Researcher: The target is a cupin type-2 domain-containing protein from Agromyces, with this sequence: MADATHTVIATDLAALLDALPIEPGAVRSTRIHKGPGASVVRLSMDAGTVMKEHLAQAPLLVSVLDGRVALEVGGERIDLRSGGVIHIGARVPHAVEAINPSHLLLTVGERTPTAPDAAR
The starting nanobody is: EVQLVESGGGLVEAGGSLRLSCVASGLTFSRYSSAWFRQVPGQEREFVSHINWILGLEYYADSVKGRFTISRDNAKNAMYLQMNELKPDDTAVYYCAADSSNLNNPDLPEIYKFWGQGTQVTVSS

Predicted starting complex, target first:
Amino acid sequence: MADATHTVIATDLAALLDALPIEPGAVRSTRIHKGPGASVVRLSMDAGTVMKEHLAQAPLLVSVLDGRVALEVGGERIDLRSGGVIHIGARVPHAVEAINPSHLLLTVGERTPTAPDAAR
Amino acid sequence: EVQLVESGGGLVEAGGSLRLSCVASGLTFSRYSSAWFRQVPGQEREFVSHINWILGLEYYADSVKGRFTISRDNAKNAMYLQMNELKPDDTAVYYCAADSSNLNNPDLPEIYKFWGQGTQVTVSS
């Protein structure tokens, strides 16, 4: 098994959903893949939970596997439902509210090698 | 044993900049969420900033947004707080904290398991 060319992260939606059930009042996360170029993280959010405004050092895709979230970004409130996907650029502030119990898949891109203030 | 050691505090004029460092031993910042808090004598600790280990998500208190930046250097096992446009109201002891237990409430001090001893920042007018 010297040089793997690929890794199966999940074979179907049910496996993704069952791996991180919704917990009452909680926002839960787990990393399901750490590879060169990208990481994949599962989030589960109970209805009404909020991830307050934050930002990431790397760009990311937020994919709704099941449920409904409102995403606050760029002065807009964006409603995403099952199958919805948004790209958020590096260091762009955003917040997420789960309107319904929601399962998200986050694909985190590679960080810029010259990120500001990381190595002074 | 886990230790967090802050440095970089000092006296600076209003409008100036400082960079705080927190170096960890017994704990790896790339695997644990961490934060900066500050405290003025006689007041409760105030949340400043948090960085989450799994996604690198950065959270900031409203009073410091746009002026402060949290970052990590995994090679040095260090976390930093770059503080720009400092104001007298930023005067406080700044604490490094680590190992938060949830993503919902990064601003609550009780969710952090490990704490440093603090570094003084004084901003003169």
């Amino acid at each position: 098994m010297a040089d793997a060319t690929h890794t199966v992260i999940a074979t179907d939606l049910a496996a993704l959903l069952d791996a991180l059930p919704i917990e009452p009042g909680a926002v839960r996360s787990t990393r399901i893949h750490k590879g060169p170029g990208a990481s994949v993280v599962r989030l589960s959010m109970d209805a009404g939970t909020v991830m307050k405004e934050h930002l990431a050092q790397a760009p990311l895709l937020v994919s709704v596997l099941d449920g409904r979230v409102a995403l606050e970004v760029g002065g807009e409130r964006i409603d995403l439902r099952s199958g919805g996907v948004i790209h958020i650029g590096a260091r762009v502030p955003h917040a997420v509210e789960a309107i319904n119990p929601s399962h998200l898949l986050l694909t985190v891109g590679e960080r810029t090698p010259t990120a500001p203030d990381a190595a002074r | 044993e886990v230790q967090l050691v802050e440095s970089g505090g000092g006296l600076v004029e209003a409008g100036g900049s400082l960079r705080l460092s927190c170096v960890a031993s017994g704990l790896t910042f790339s695997r644990y969420s961490s934060a900066w808090f500050r405290q003025v004598p006689g007041q409760e600790r105030e949340f400043v900033s948090h960085i989450n280990w799994i996604l690198g998500l950065e959270y900031y208190a409203d009073s410091v947004k746009g002026r402060f930046t949290i970052s990590r250097d995994n090679a040095k096992n260090a976390m930093y707080l770059q503080m720009n446009e400092l104001k007298p109201d930023d005067t406080a002891v700044y604490y490094c904290a680590a190992d938060s237990s949830n993503l919902n409430n990064p601003d609550l001090p009780e969710i952090y398991k490990f704490w440093g001893q603090g570094t003084q920042v004084t901003v003169s007018s």
How does it sit?

Modeller: Mostly on CDR2, numbering sequentially along each chain. The binder's I54 and L55 lie against the target's strands, while its L57, E58 and Y59 follow the target loop from K52 to Q57. CDR3 reaches the target's G25, V27 and K52, and framework K65 forms a salt bridge with the target's E53. Every structure and binding effect here is computed, not measured.

Researcher: The binder's W53 grazes the target's R31, its G56 grazes target L55, A56 and Q57, and its L57 rests on target H54 and A56. How would W53→D, G56→V and L57→S together change the interaction?

Modeller: They would weaken it, the predictions say. V56 reaches the target's V108 and D53 still grazes R31, but S57 only skims the loop. The binder's L55 also trades target V41 and L106 for S29. Lost hydrophobic packing is a plausible cause, though the mutations can't be separated.

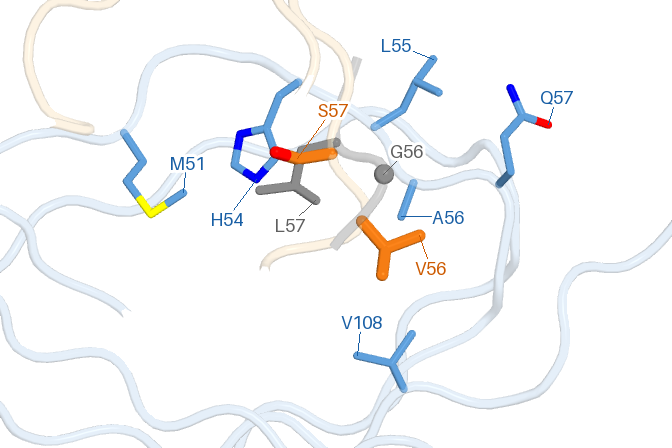
L57→S and G56→V near target H54, A56 and V108, with old side chains gray, new ones orange and target residues blue. In every panel, a dashed line is a polar contact in that particular model; a bond that most other predictions lack is treated as absent in the text.

Researcher: The binder's I54 lies against target S29, T30, R31 and V41. Would you expect I54→V, with L57→W at the contact with H54 and A56, to destabilise the complex?

Modeller: No, predicted stability stays about the same, so we keep the starting design as the reference. W57 spreads across target L43, M51, H54 and L106. V54 makes a backbone hydrogen bond to R31 but gives up isoleucine's packing, and the binder's L55 loses L106. Gains and losses may cancel.

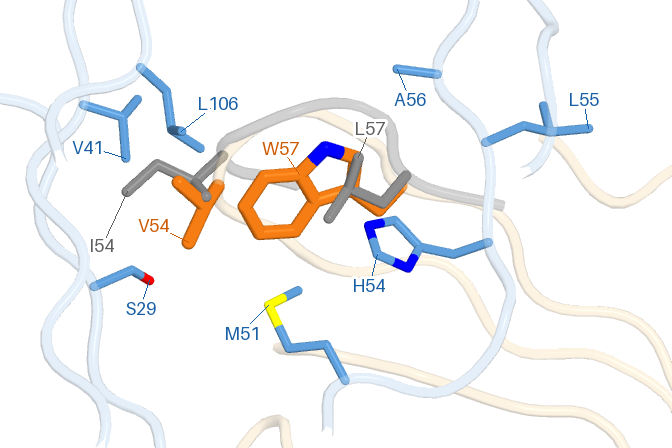
L57→W and I54→V with target S29, V41, M51, H54 and L106.

Researcher: The binder's E58 lies against target L55, hydrogen-bonds to it backbone to backbone, and also bonds to Q57. Its Y59 covers target K52, E53 and H54. How's binding affected by E58→M and Y59→H?

Modeller: Very negatively, in the prediction. No reliable pose emerges, so I can't describe new contacts. Methionine lacks glutamate's polar tip and histidine is smaller than tyrosine, so either could loosen the hold on this loop.

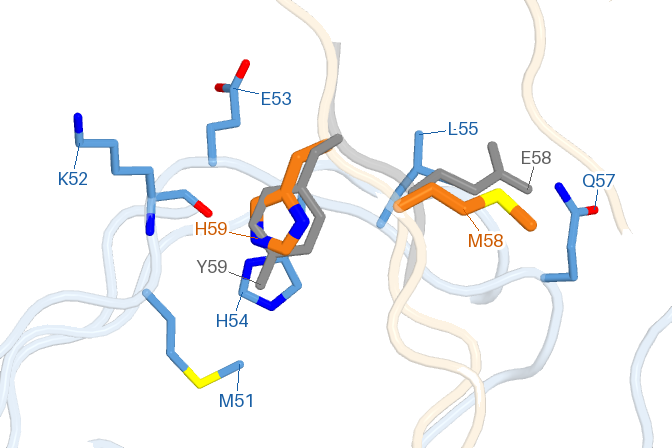
E58→M and Y59→H beside target residues M51 to L55 and Q57.

Researcher: I need a binder at least as good as the reference. Does G56→H with E58→Q clear that bar? The glycine skims the target loop, where the glutamate bonds to L55 and Q57.

Modeller: No, it is predicted to fall far short, and its placement is uncertain. Glutamine keeps glutamate's shape but drops its charge, while histidine adds bulk where glycine allows a tight turn. Either might be responsible.

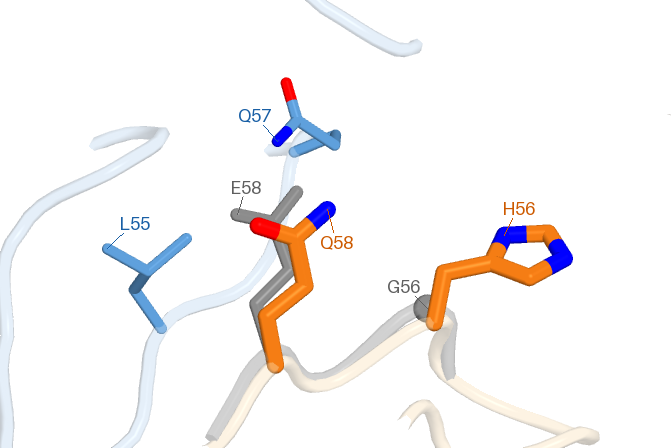
E58→Q and G56→H near target L55 and Q57.

Researcher: Take W53→Q, at the light touch on target R31, and Y59→L, over target K52 to H54. Describe how this mutant binds compared with the reference.

Modeller: It is expected to bind much more weakly, with no trustworthy pose. Leucine may not cover the loop as tyrosine's ring does, although the tryptophan could also support the shape of CDR2.

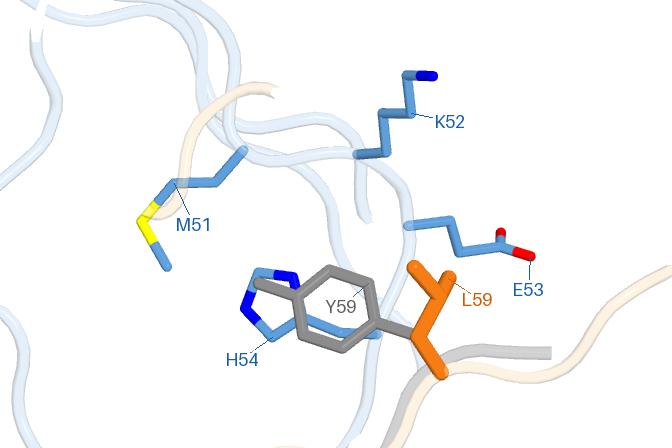
Y59→L beside target M51, K52, E53 and H54.

Researcher: The binder's I54 touches target S29 to R31 and V41, and its L55 touches V41 and L106. I'm tempted to drop I54→M with L55→I from the panel. Would that mean missing a better binder?

Modeller: Yes, keep it. It is predicted to bind better and becomes the reference. Both positions retain their partners, and M54 adds a backbone hydrogen bond to R31. Valine made that bond too, but flexible methionine may allow it without sacrificing packing. I55 could share the credit.

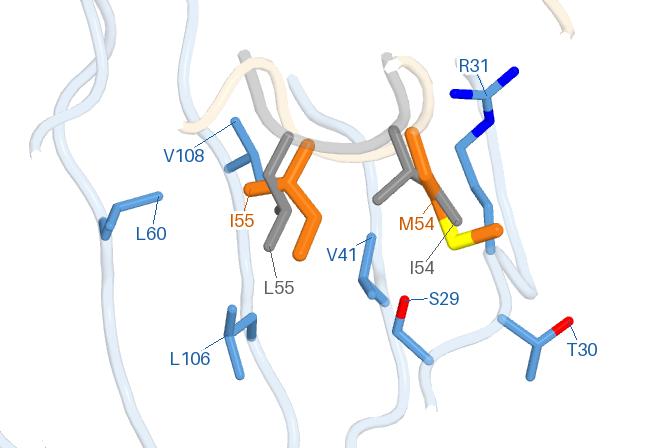
I54→M and L55→I with target S29, T30, R31, V41 and L106.

Researcher: In CDR3, N102 brushes the target's V27 and D107 forms a salt bridge with its K52. How would N102→I and D107→E change the interaction?

Modeller: They would be expected to weaken it. I102 still only brushes V27 and E107 keeps the salt bridge, so the contacts don't explain the decline.

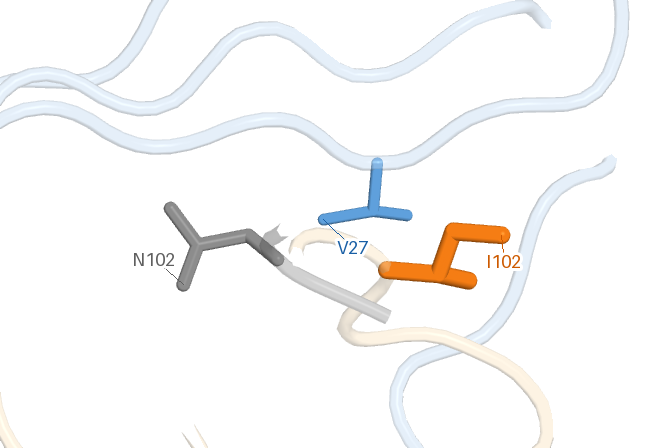
N102→I near target V27, with the old binder laid onto the new pose.

Researcher: The binder's L57 now rests only on target H54, and its E110 has no lasting contact. Would you expect L57→F with E110→S to destabilise the complex?

Modeller: No, it is likely stabilised, and both mutations enter the reference. F57 nestles among target M51, H54, A56, L60 and L106, while S110 makes no stable contact. The ring probably fills a largely hydrophobic pocket better than leucine, though its effect isn't isolated.

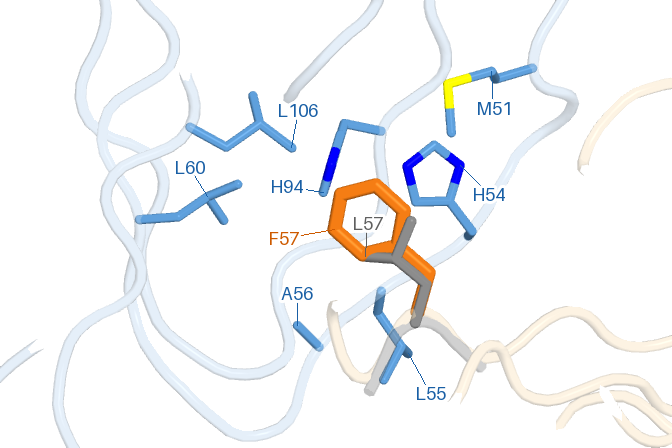
L57→F among target M51, H54, A56, L60 and L106.

Researcher: How's binding affected by M54→F and F57→N? In this reference the binder's M54 touches target T30 and bonds to R31, and F57 fills that pocket.

Modeller: The predicted effect is strongly negative. F54 keeps the backbone bond and lies against S29 and V41. N57 touches and hydrogen-bonds to H54 but leaves the rest of the pocket empty. That hydrogen bond seems a poor exchange for the buried ring.

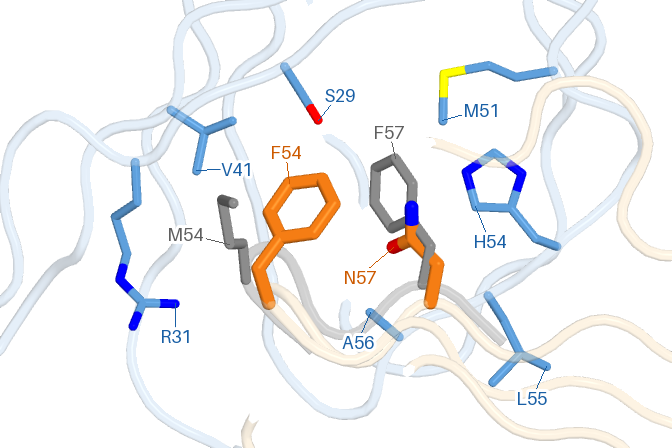
F57→N and M54→F with target S29, R31, V41, M51 and H54.

Researcher: I need to at least match the reference. Does F57→N with E58→L manage that? They replace the binder's pocket ring and the residue that bonds to target L55 and Q57.

Modeller: No, it falls far short in the prediction and has no dependable pose. Asparagine is small and polar for that pocket, and leucine's side chain can't hydrogen-bond, so neighbouring anchors may fail together.

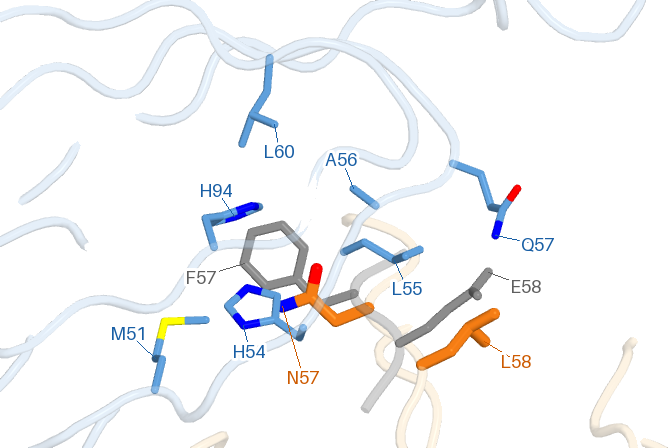
F57→N and E58→L near target M51, H54, L55, Q57 and L60.

Researcher: Describe how the mutant with N102→D and D107→Q compares. The old residues brush target V27 and pair with target K52, respectively.

Modeller: It is predicted to bind about as well, and the reference stays. D102 has no persistent contact, Q107 merely grazes K52, and the binder's M54 picks up S29. The salt bridge appears dispensable, unless the other changes compensate.

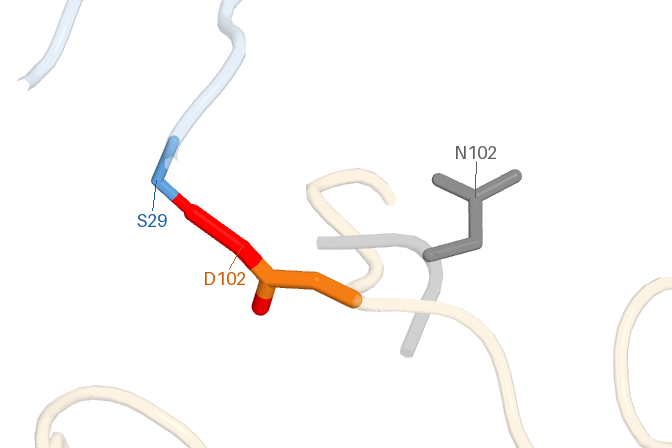
N102→D with target S29, the old binder laid onto the new pose.

Researcher: The binder's Y59 covers target K52 to H54, and its D107 pairs with K52. Would I miss a better binder by dropping Y59→N with D107→A?

Modeller: No, drop it, as predicted binding declines sharply. N59 hydrogen-bonds to the backbone of K52 and E53 but loses the ring's packing, and A107 loses contact. Since the previous mutant tolerates losing the salt bridge, I suspect the missing tyrosine.

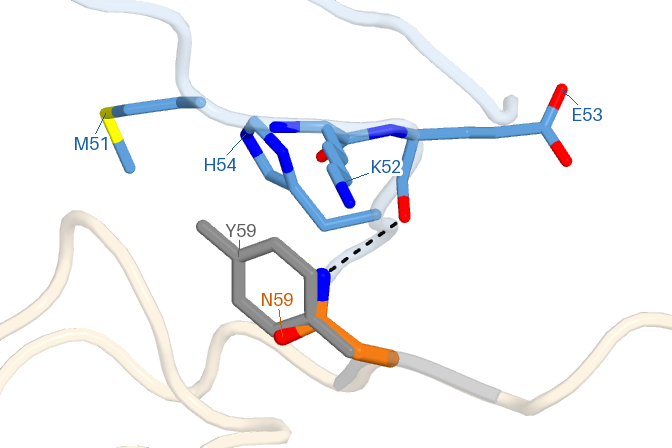
Y59→N beside target M51, K52, E53 and H54.

Researcher: How would I55→V, Y59→L and D107→E change the interaction? The binder's I55 touches target V41, Y59 spans K52 to H54, and D107 pairs with K52.

Modeller: They would weaken the modelled interaction. V55 touches V41 and L106, and E107 lies against K52 with the salt bridge intact. L59, however, reaches only K52. Uncovering E53 and H54 may be the cost, though E107 also appears in an earlier mutant predicted to be weaker.

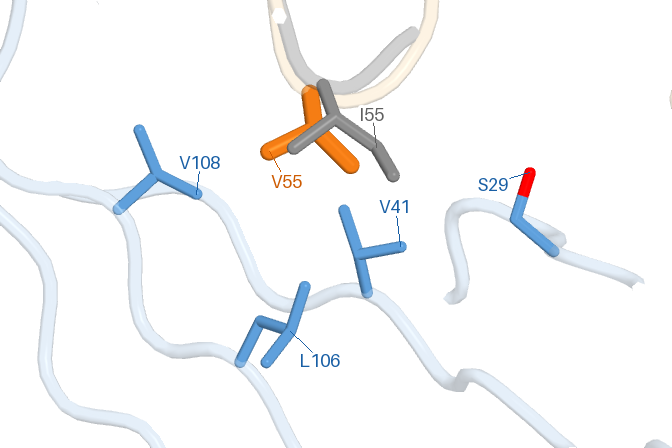
I55→V with target S29, V41, L106 and V108.

Researcher: S33 and S34 in CDR1 have no regular contact with the target, and the binder's N102 brushes V27. Would you expect S33→D, S34→M and N102→D to destabilise the complex?

Modeller: No, it is likely stabilised, and this becomes the reference. None of the new residues holds a steady contact, but the binder's M54 gains packing against target S29 and V41. The effect may be indirect, through how the loops settle, and I can't assign it to one mutation.

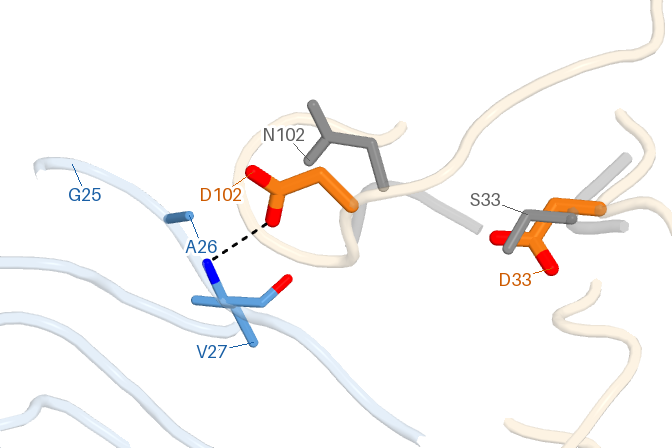
N102→D and S33→D with target G25, A26 and V27.

Researcher: The binder's F57 fills the pocket by target M51 and L60, and Y59 lies along target K52 to H54. How's binding affected by F57→S and Y59→L?

Modeller: Very negatively, by prediction. S57 just skims target H54, L55 and A56, and L59 touches only K52. The binder's I55 gains V108, which apparently can't make up for losing both rings.

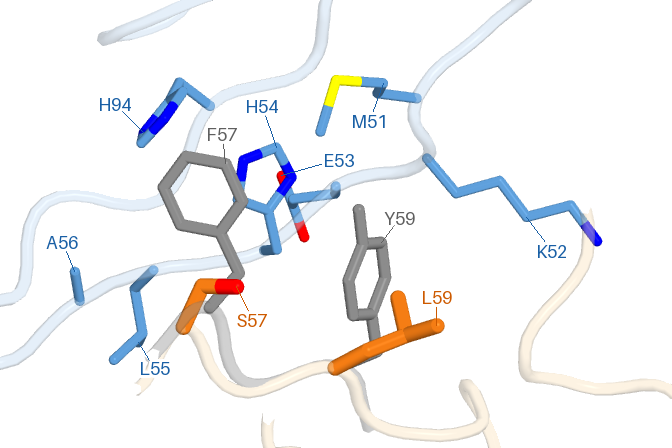
F57→S and Y59→L beside target residues M51 to A56 and H94.

Researcher: Which design comes out best overall?

Modeller: The one carrying S33→D, S34→M, I54→M, L55→I, L57→F, N102→D and E110→S. It has a confidently modelled interface and is predicted to bind far better than the start.
Its sequence is: EVQLVESGGGLVEAGGSLRLSCVASGLTFSRYDMAWFRQVPGQEREFVSHINWMIGFEYYADSVKGRFTISRDNAKNAMYLQMNELKPDDTAVYYCAADSSDLNNPDLPSIYKFWGQGTQVTVSS

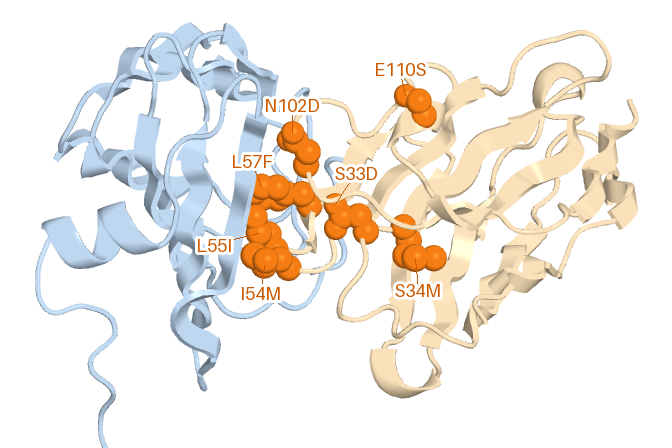
The final complex, with the target pale blue, the binder pale orange and side chains that differ from the start as orange spheres.

Researcher: What does this target want from a binder?

Modeller: The predictions favor a CDR2 that grips both the strands and the adjoining loop. That means flexible, hydrophobic M54 against target S29 to R31 and V41, an aliphatic side chain at 55 against V41, and phenylalanine at 57 among target M51, H54, A56, L60 and L106. They also favor keeping the binder's E58, bonded to target L55 and Q57, and Y59 across target K52 to H54.

Around that core, the binder's L103 and N104 cover target V27 and its K65 pairs with E53, though none of these is varied. The D107 salt bridge looks less important. Avoid small polar residues at binder position 57, and be wary of replacing G56, E58 or Y59. Every mutant that does so is predicted to be weaker, although each carries more than one mutation.